# Designing a minibinder for gerbil prostatic spermine-binding protein-like

The target is prostatic spermine-binding protein-like from Meriones unguiculatus.

Target sequence: MFRLEAMLSLLVLALLGTPTFSAENYYGKKVGTHFCTTAPEGKAFKGIRVYFKGRAIAGIQMKFGDDWGQIYGYQTRDTQEEELAEGESITTVFGTFNIYFNQLGFTTDRPRNILLGTYPNIQEFLEDADKPNHDFRGLCGFYVVGGFRSLSIRWGTVNGTCSN

Starting binder sequence: MTKELLEAAREFLRTGSKEAFDILIFYVSKFSRSEELIAEMSDEEWKELSRLSDAIEKLLEKRGGNNALLDRVFIKKFKRVKRKYEKLRAQ

Predicted complex (target, then binder):
């Protein structure tokens, strides 16, 4: 009978902070098309584009290293973009939502803040990096034609940043 | 680094400027993530930070506007600093 011992072992490992895992927590309602962004190994997060449909976030695109990746969701004409300075890293992700996500913001390890989206909504989220040495590694989420319905923040090590 | 946090809080109260607020959020963010930095605060330094934070929250309640989300980011991060401080002092 090893279930309790295995559960306690998993809890102890989680409490000891295995460095490659982050807690998955979805904000909003998991409805529509599922996506997860991919952060290439060894490439730091360097920027984000957000595409808006009205006040709602309808699509995103992220820069890791020197390259902009694919668009998740829908590209629109109403775009806001932010890039990080060399060596700058994200420490907090925050934003607003209700049915759809409206704003996405970041604090960094510099005395500045990033806010994408002009209009707030009534629900708020704020999530710090799960460990001091973890960086922003992207998002998972769900979208419909009207916009993003759910988001989860991915944290982890860049792995290989020092080898570069 | 406690002195820098206290100075950032005082400067924001004096000026209300975006630049001072960005620096304040930067320092409170560092403390919210570091039990070591929080443990270095003396009782006197904590009392001063608490007094300044109360004054800042009153200022933020009055100003509202487009920065309301960042105001709430500060409030949440300071609450995390407070929880960690109280936990460390209860030991």
């Amino acid at each position: 009978m090893f279930r309790l011992e295995a559960m306690l072992s998993l809890l102890v490992l989680a409490l000891l902070g295995t460095p490659t895992f982050s807690a998955e927590n979805y904000y909003g309602k998991k409805v529509g098309t599922h996506f997860c962004t991919t952060a290439p190994e060894g490439k730091a997060f360097k920027g984000i584009r957000v595409y808006f449909k009205g006040r709602a976030i309808a699509g995103i695109q992220m820069k890791f290293g020197d390259d902009w990746g694919q668009i998740y969701g829908y590209q629109t004409r109403d775009t806001q973009e932010e890039e990080l300075a060399e060596g700058e890293s994200i420490t907090t992700v925050f934003g607003t939502f209700n049915i759809y996500f409206n704003q996405l913001g970041f604090t960094t390890d510099r005395p500045r803040n990033i806010l994408l989206g002009t209009y707030p909504n009534i629900q708020e989220f704020l999530e710090d990096a799960d460990k001091p040495n973890h960086d922003f590694r992207g998002l998972c989420g769900f979208y419909v034609v009207g916009g993003f319905r759910s988001l989860s923040i991915r944290w982890g090590t860049v792995n290989g940043t020092c080898s570069n | 680094m406690t002195k820098e946090l206290l100075e950032a809080a005082r400067e924001f109260l004096r000026t209300g400027s975006k630049e001072a607020f960005d620096i304040l959020i930067f320092y409170v963010s560092k403390f919210s993530r570091s039990e070591e930095l929080i443990a270095e605060m003396s009782d006197e330094e904590w009392k001063e930070l608490s007094r300044l934070s109360d004054a800042i929250e009153k200022l933020l309640e009055k100003r509202g506007g487009n920065n309301a989300l960042l105001d709430r980011v500060f409030i949440k991060k300071f609450k995390r600093v407070k929880r960690k401080y109280e936990k460390l002092r209860a030991q």

All structures here are predicted, and the binding outcomes are computed from them rather than measured.

## 1. L69Y

Binder L69, in helix 5, rests against target F94, G95, T96 and E124. Tyrosine here is expected to reduce affinity sharply. The ring keeps those contacts, reaches target L115 and hydrogen-bonds to the G95 backbone, while binder R33 loses a hydrogen bond to the target P132 backbone. Despite the added contacts, tyrosine may be too bulky for the helix to sit well on these strands.

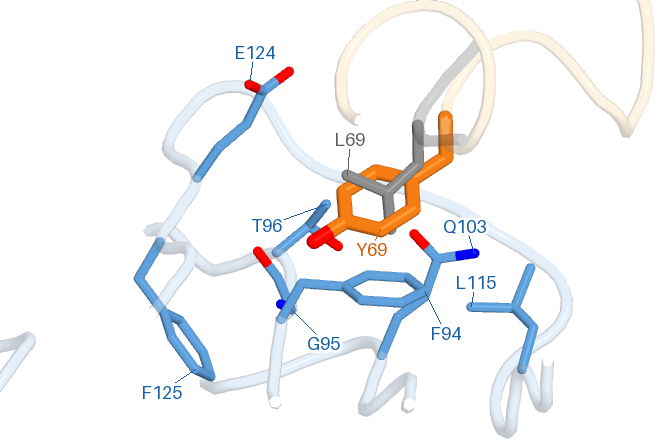
L69Y beside target F94, G95, T96 and L115, with the old side chain gray, the new one orange and target residues blue. Dashes in these pictures mark polar contacts in a single prediction; the description keeps to bonds found in a majority of the models.

## 2. L69H

The same leucine, lying over target F94 to T96, becomes histidine. This design also underperforms badly in silico. H69 touches F94, T96 and E124 but no longer G95, and a rigid, polar ring probably fits this patch less well than an aliphatic side chain.

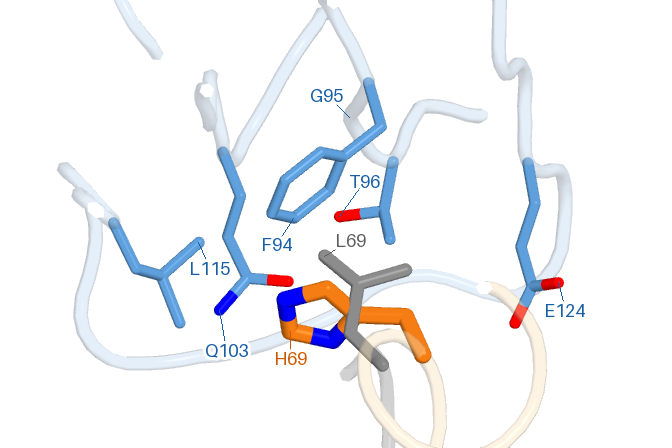
L69H with target F94, G95, T96 and E124.

## 3. R72S

Binder R72, in helix 5, lies against target E124 and forms a salt bridge with it. With serine, predicted binding is greatly improved, and this becomes the best design so far. S72 hydrogen-bonds to E124, binder K76 takes over the salt bridge, and binder L69 reaches target Q103. The short side chain may relieve crowding while still giving the carboxylate a partner.

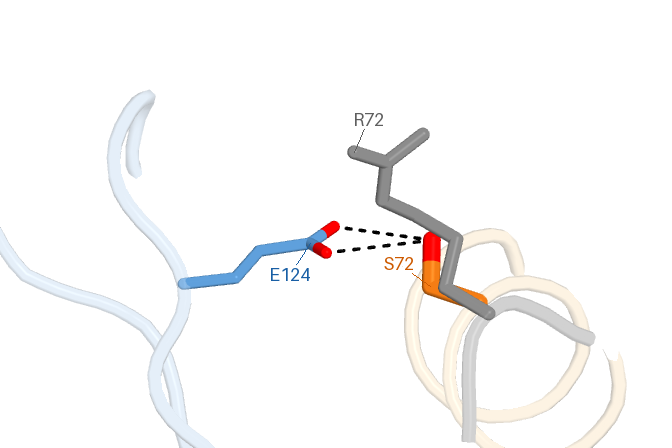
R72S next to target E124.

## 4. K77N

Binder K77, in helix 5, contacts and hydrogen-bonds to target T92 and forms a salt bridge with target D128. Asparagine is disfavored by the calculation. N77 loses these interactions and only grazes target L126, presumably because it has neither the reach nor the charge of lysine.

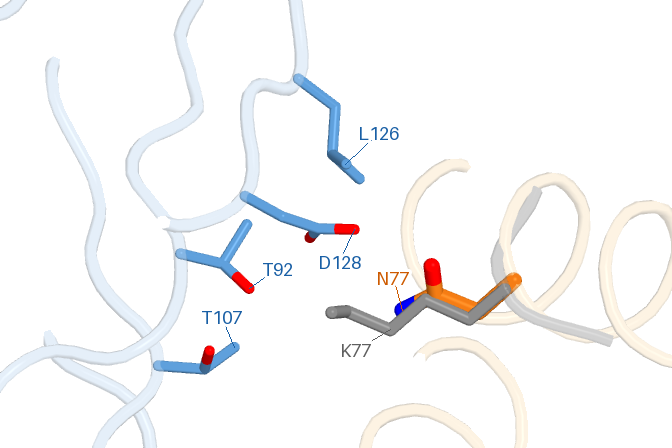
K77N with target T92, L126 and D128.

## 5. L69V

Binder L69 now touches target F94, G95, T96, Q103 and E124. Valine is expected to enhance affinity and is carried forward with S72. V69 trades Q103 for target L115, and the binder's K76 salt bridge disappears. Nearby, binder loop residue N66 hydrogen-bonds through its backbone to Q103, bonds to the target T118 backbone and meets target P120. A smaller hydrophobic side chain seems to let this loop settle onto the target.

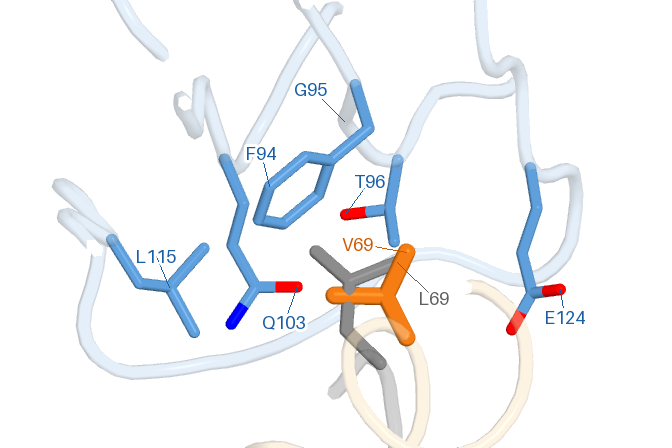
L69V among target F94, G95, T96, Q103, L115 and E124.

## 6. N67Q

Binder N67, in the loop before helix 5, leans on target L115. With glutamine, predicted binding is essentially unchanged, and N67 stays. Q67 keeps the L115 contact, so the site appears to accept either amide.

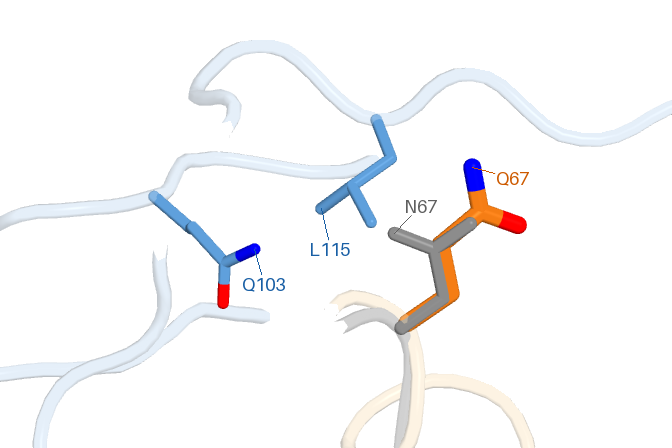
N67Q near target Q103 and L115.

## 7. D22F

Binder D22, in helix 2, sits against target R112 and hydrogen-bonds to target N113. The phenylalanine design is expected to be a much weaker binder. F22 touches only N113, and binder N66 loses its hold on the target. A large nonpolar ring probably suits this polar, positively charged loop poorly.

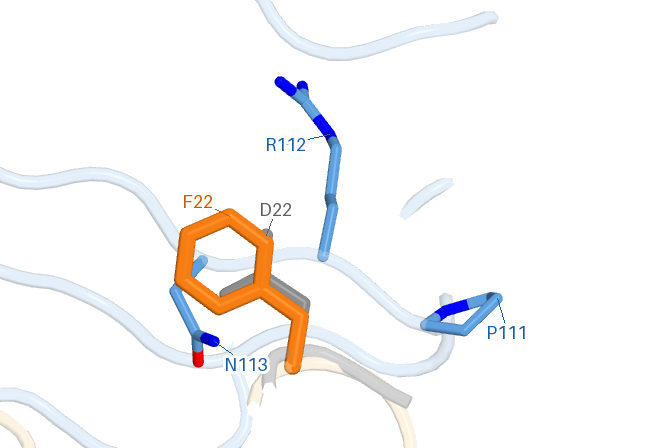
D22F beside target P111, R112 and N113.

## 8. D22N

The same aspartate, next to target R112 and N113, becomes its neutral counterpart. Predicted binding is reduced. N22 keeps both the R112 contact and the N113 hydrogen bond, which suggests that the negative charge itself helps near the arginine, although no salt bridge is modelled.

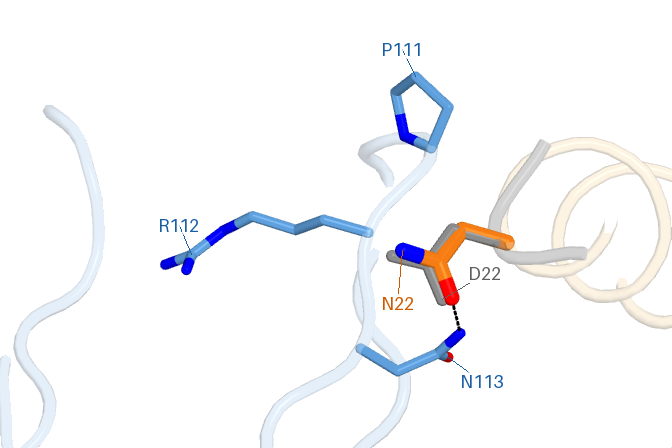
D22N beside target P111, R112 and N113.

## 9. E86K

Binder E86, late in helix 5, has no stable contact with the target. The calculation is indifferent to the charge reversal, and E86 is retained. Lysine makes no lasting contact either, as expected for a position away from the interface.

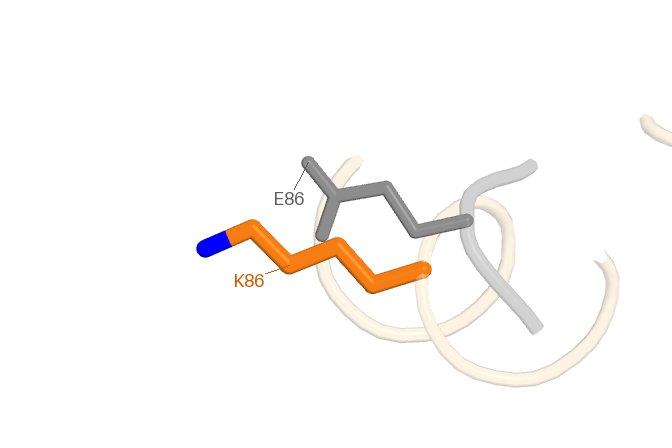
E86K, with no target residue close enough to be drawn.

## 10. I25V+S29D+E61R

In binder helix 2, I25 touches target N113, while S29 has no regular partner; nor does E61 in helix 4. The combination outperforms the best design so far in silico, and all three substitutions are carried forward. V25 keeps the N113 contact, R61 stays out of contact, and D29 hydrogen-bonds to target T91 despite lying near the like-charged target D128. The new bond is a plausible contributor, but no substitution is tested alone, so none can take the credit.

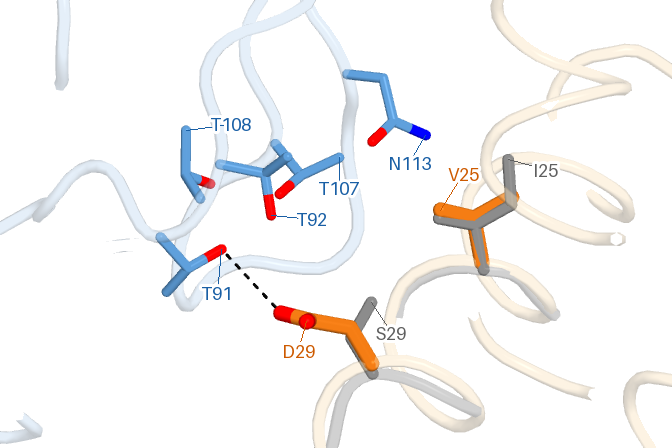
S29D and I25V with target T91, T92, T107, T108 and N113.

## 11. K77E

Binder K77, the partner of target T92 and D128, has its charge reversed. Glutamate is strongly disfavored by the calculation. The T92 interactions and the salt bridge vanish, leaving E77 close to the negative D128. Repulsion in place of attraction would explain why this fares worse than neutral asparagine did.

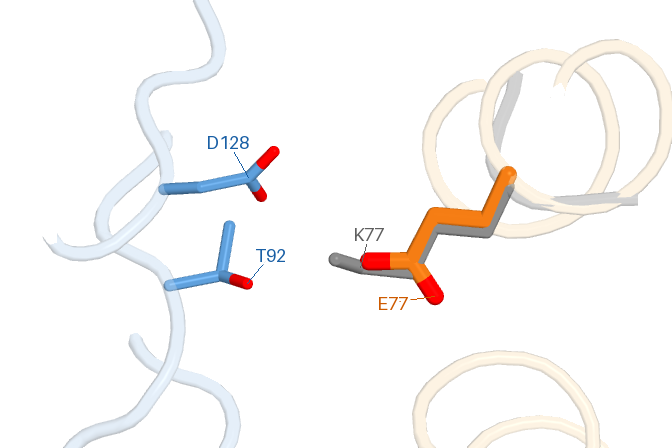
K77E with target T92 and D128.

## 12. N67I

Binder N67, which contacts target L115, becomes hydrophobic. This substitution is expected to reduce affinity. I67 makes no consistent contact, and neighboring N66 lets go of target Q103, T118 and P120, although binder K76 regains its salt bridge to target E124. Unlike the amides, β-branched isoleucine may disturb the shape of the loop.

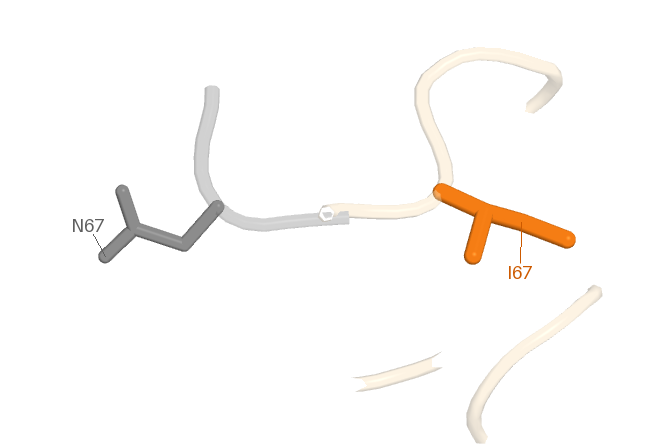
N67I, with the old binder laid onto the new pose and no target residue close enough to be drawn.

## 13. V69L

Binder V69 covers target F94, G95, T96, L115 and E124, and this design restores the original leucine. Predicted binding is greatly reduced. L69 touches target Q103 instead of L115 and the binder's K76 salt bridge returns, but binder N66 loses its contacts. This mirrors design 5 and supports the idea that extra bulk here keeps the loop off the target.

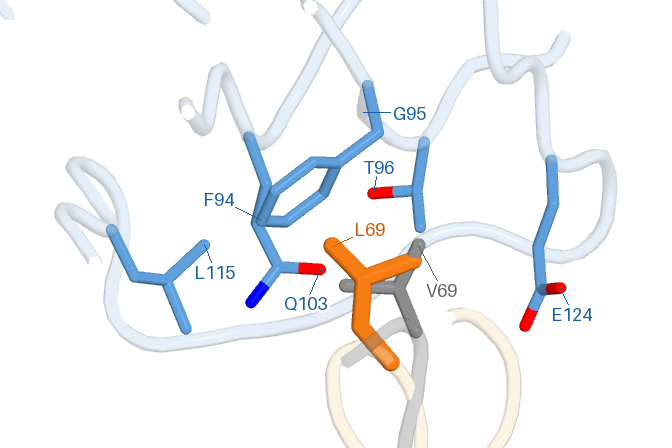
V69L among target F94, G95, T96, Q103, L115 and E124.

## 14. D22E

Binder D22, which meets target R112 and hydrogen-bonds to target N113, is lengthened to glutamate. The design performs about equally in silico, and D22 stays. E22 keeps the R112 contact without the hydrogen bond. Since asparagine kept that bond and fared worse, charge appears to matter more than the bond.

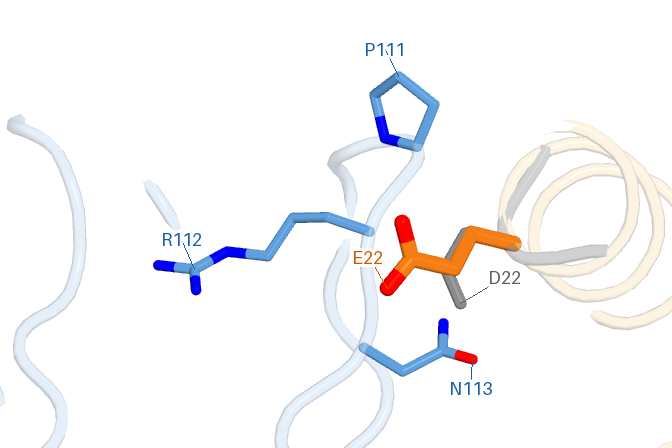
D22E beside target P111, R112 and N113.

## 15. I23T

Binder I23, in helix 2, only brushes target P111. Threonine leaves predicted binding about the same and is not adopted. Its contact with P111 is equally faint, so this position probably contributes little.

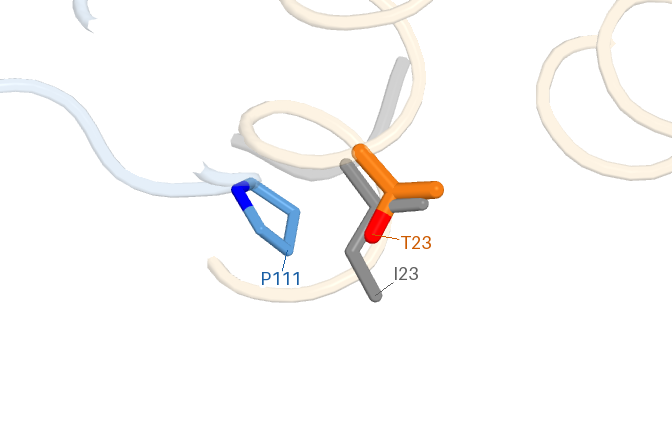
I23T near target P111.

## 16. D22P+N66E+S72L

Binder D22 engages target R112 and N113, N66 holds target Q103, T118 and P120, and S72 hydrogen-bonds to target E124. The triple substitution is expected to give a far weaker binder. P22 hardly reaches its partners, E66 has no lasting contact, and L72 touches E124 without a hydrogen bond. Binder N67 also loses target L115, and V69 loses E124. Proline may additionally strain helix 2, but the substitutions' separate effects cannot be told apart.

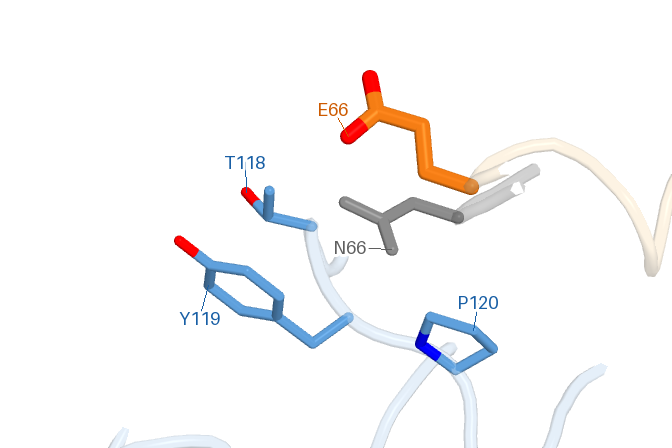
N66E with target T118, Y119 and P120.

## 17. E7D+W46F+I56A

Binder E7, in helix 1, and W46 and I56, in helix 4, have no stable target contacts. The calculation neither favors nor disfavors the combination, and it is not kept. The new residues also stay off the target, which probably explains the lack of effect.

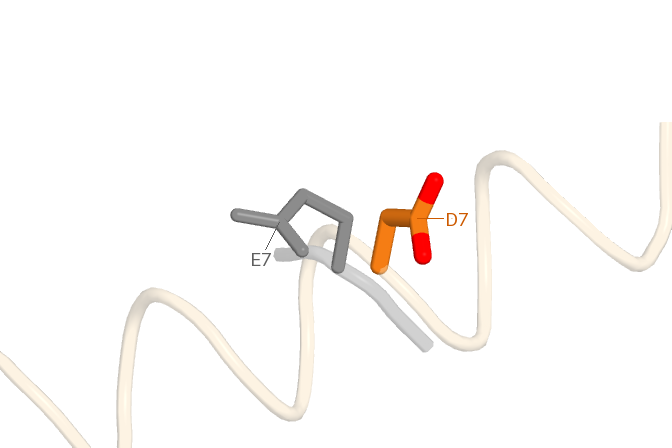
E7D, with no target residue close enough to be drawn.

## The best design overall

Design 10 is the best overall, carrying I25V+S29D+E61R+L69V+R72S. Its interface is predicted with confidence, and it is expected to be a much stronger binder than the starting design.

Final binder sequence: MTKELLEAAREFLRTGSKEAFDILVFYVDKFSRSEELIAEMSDEEWKELSRLSDAIEKLLRKRGGNNAVLDSVFIKKFKRVKRKYEKLRAQ

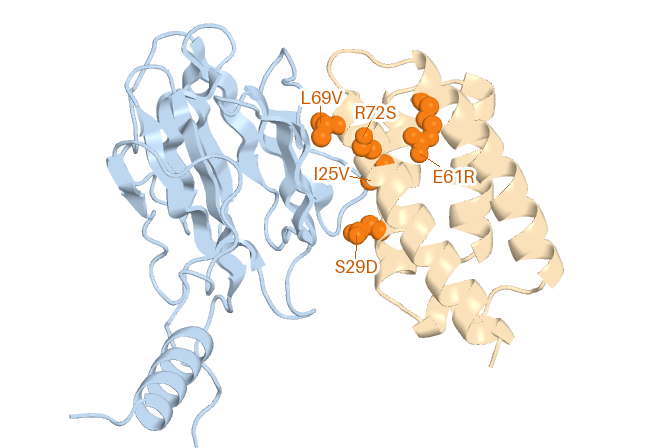
The final complex, with the target pale blue, the binder pale orange and side chains that differ from the start as orange spheres.

## What the target wants from a binder

The predictions favor a binder that lays helix 5 across the target's strands, with hydrophobic V69, L70 and V73 around target F94. Binder position 69 does best with compact valine, and position 72 with short, polar serine facing target E124. Lysine is favored at binder position 77, where it reaches target T92 and joins binder R80 in pairing with target D128.

On helix 2, the calculation prefers an acidic residue at binder position 22 beside target R112. Binder F26, never varied, covers target D109 to P111, and V25 and D29 are supported only as part of a combination. In the binder loop, the better designs keep N66 against target Q103, T118 and P120, with an amide at position 67 beside target L115.

The predictions argue against leucine or rings at binder position 69, arginine at 72, isoleucine at 67, and losing the charge at 22 or 77. Extra contacts alone are a poor guide: tyrosine at 69 adds a hydrogen bond and the K76 salt bridge comes and goes, yet neither ensures better predicted binding.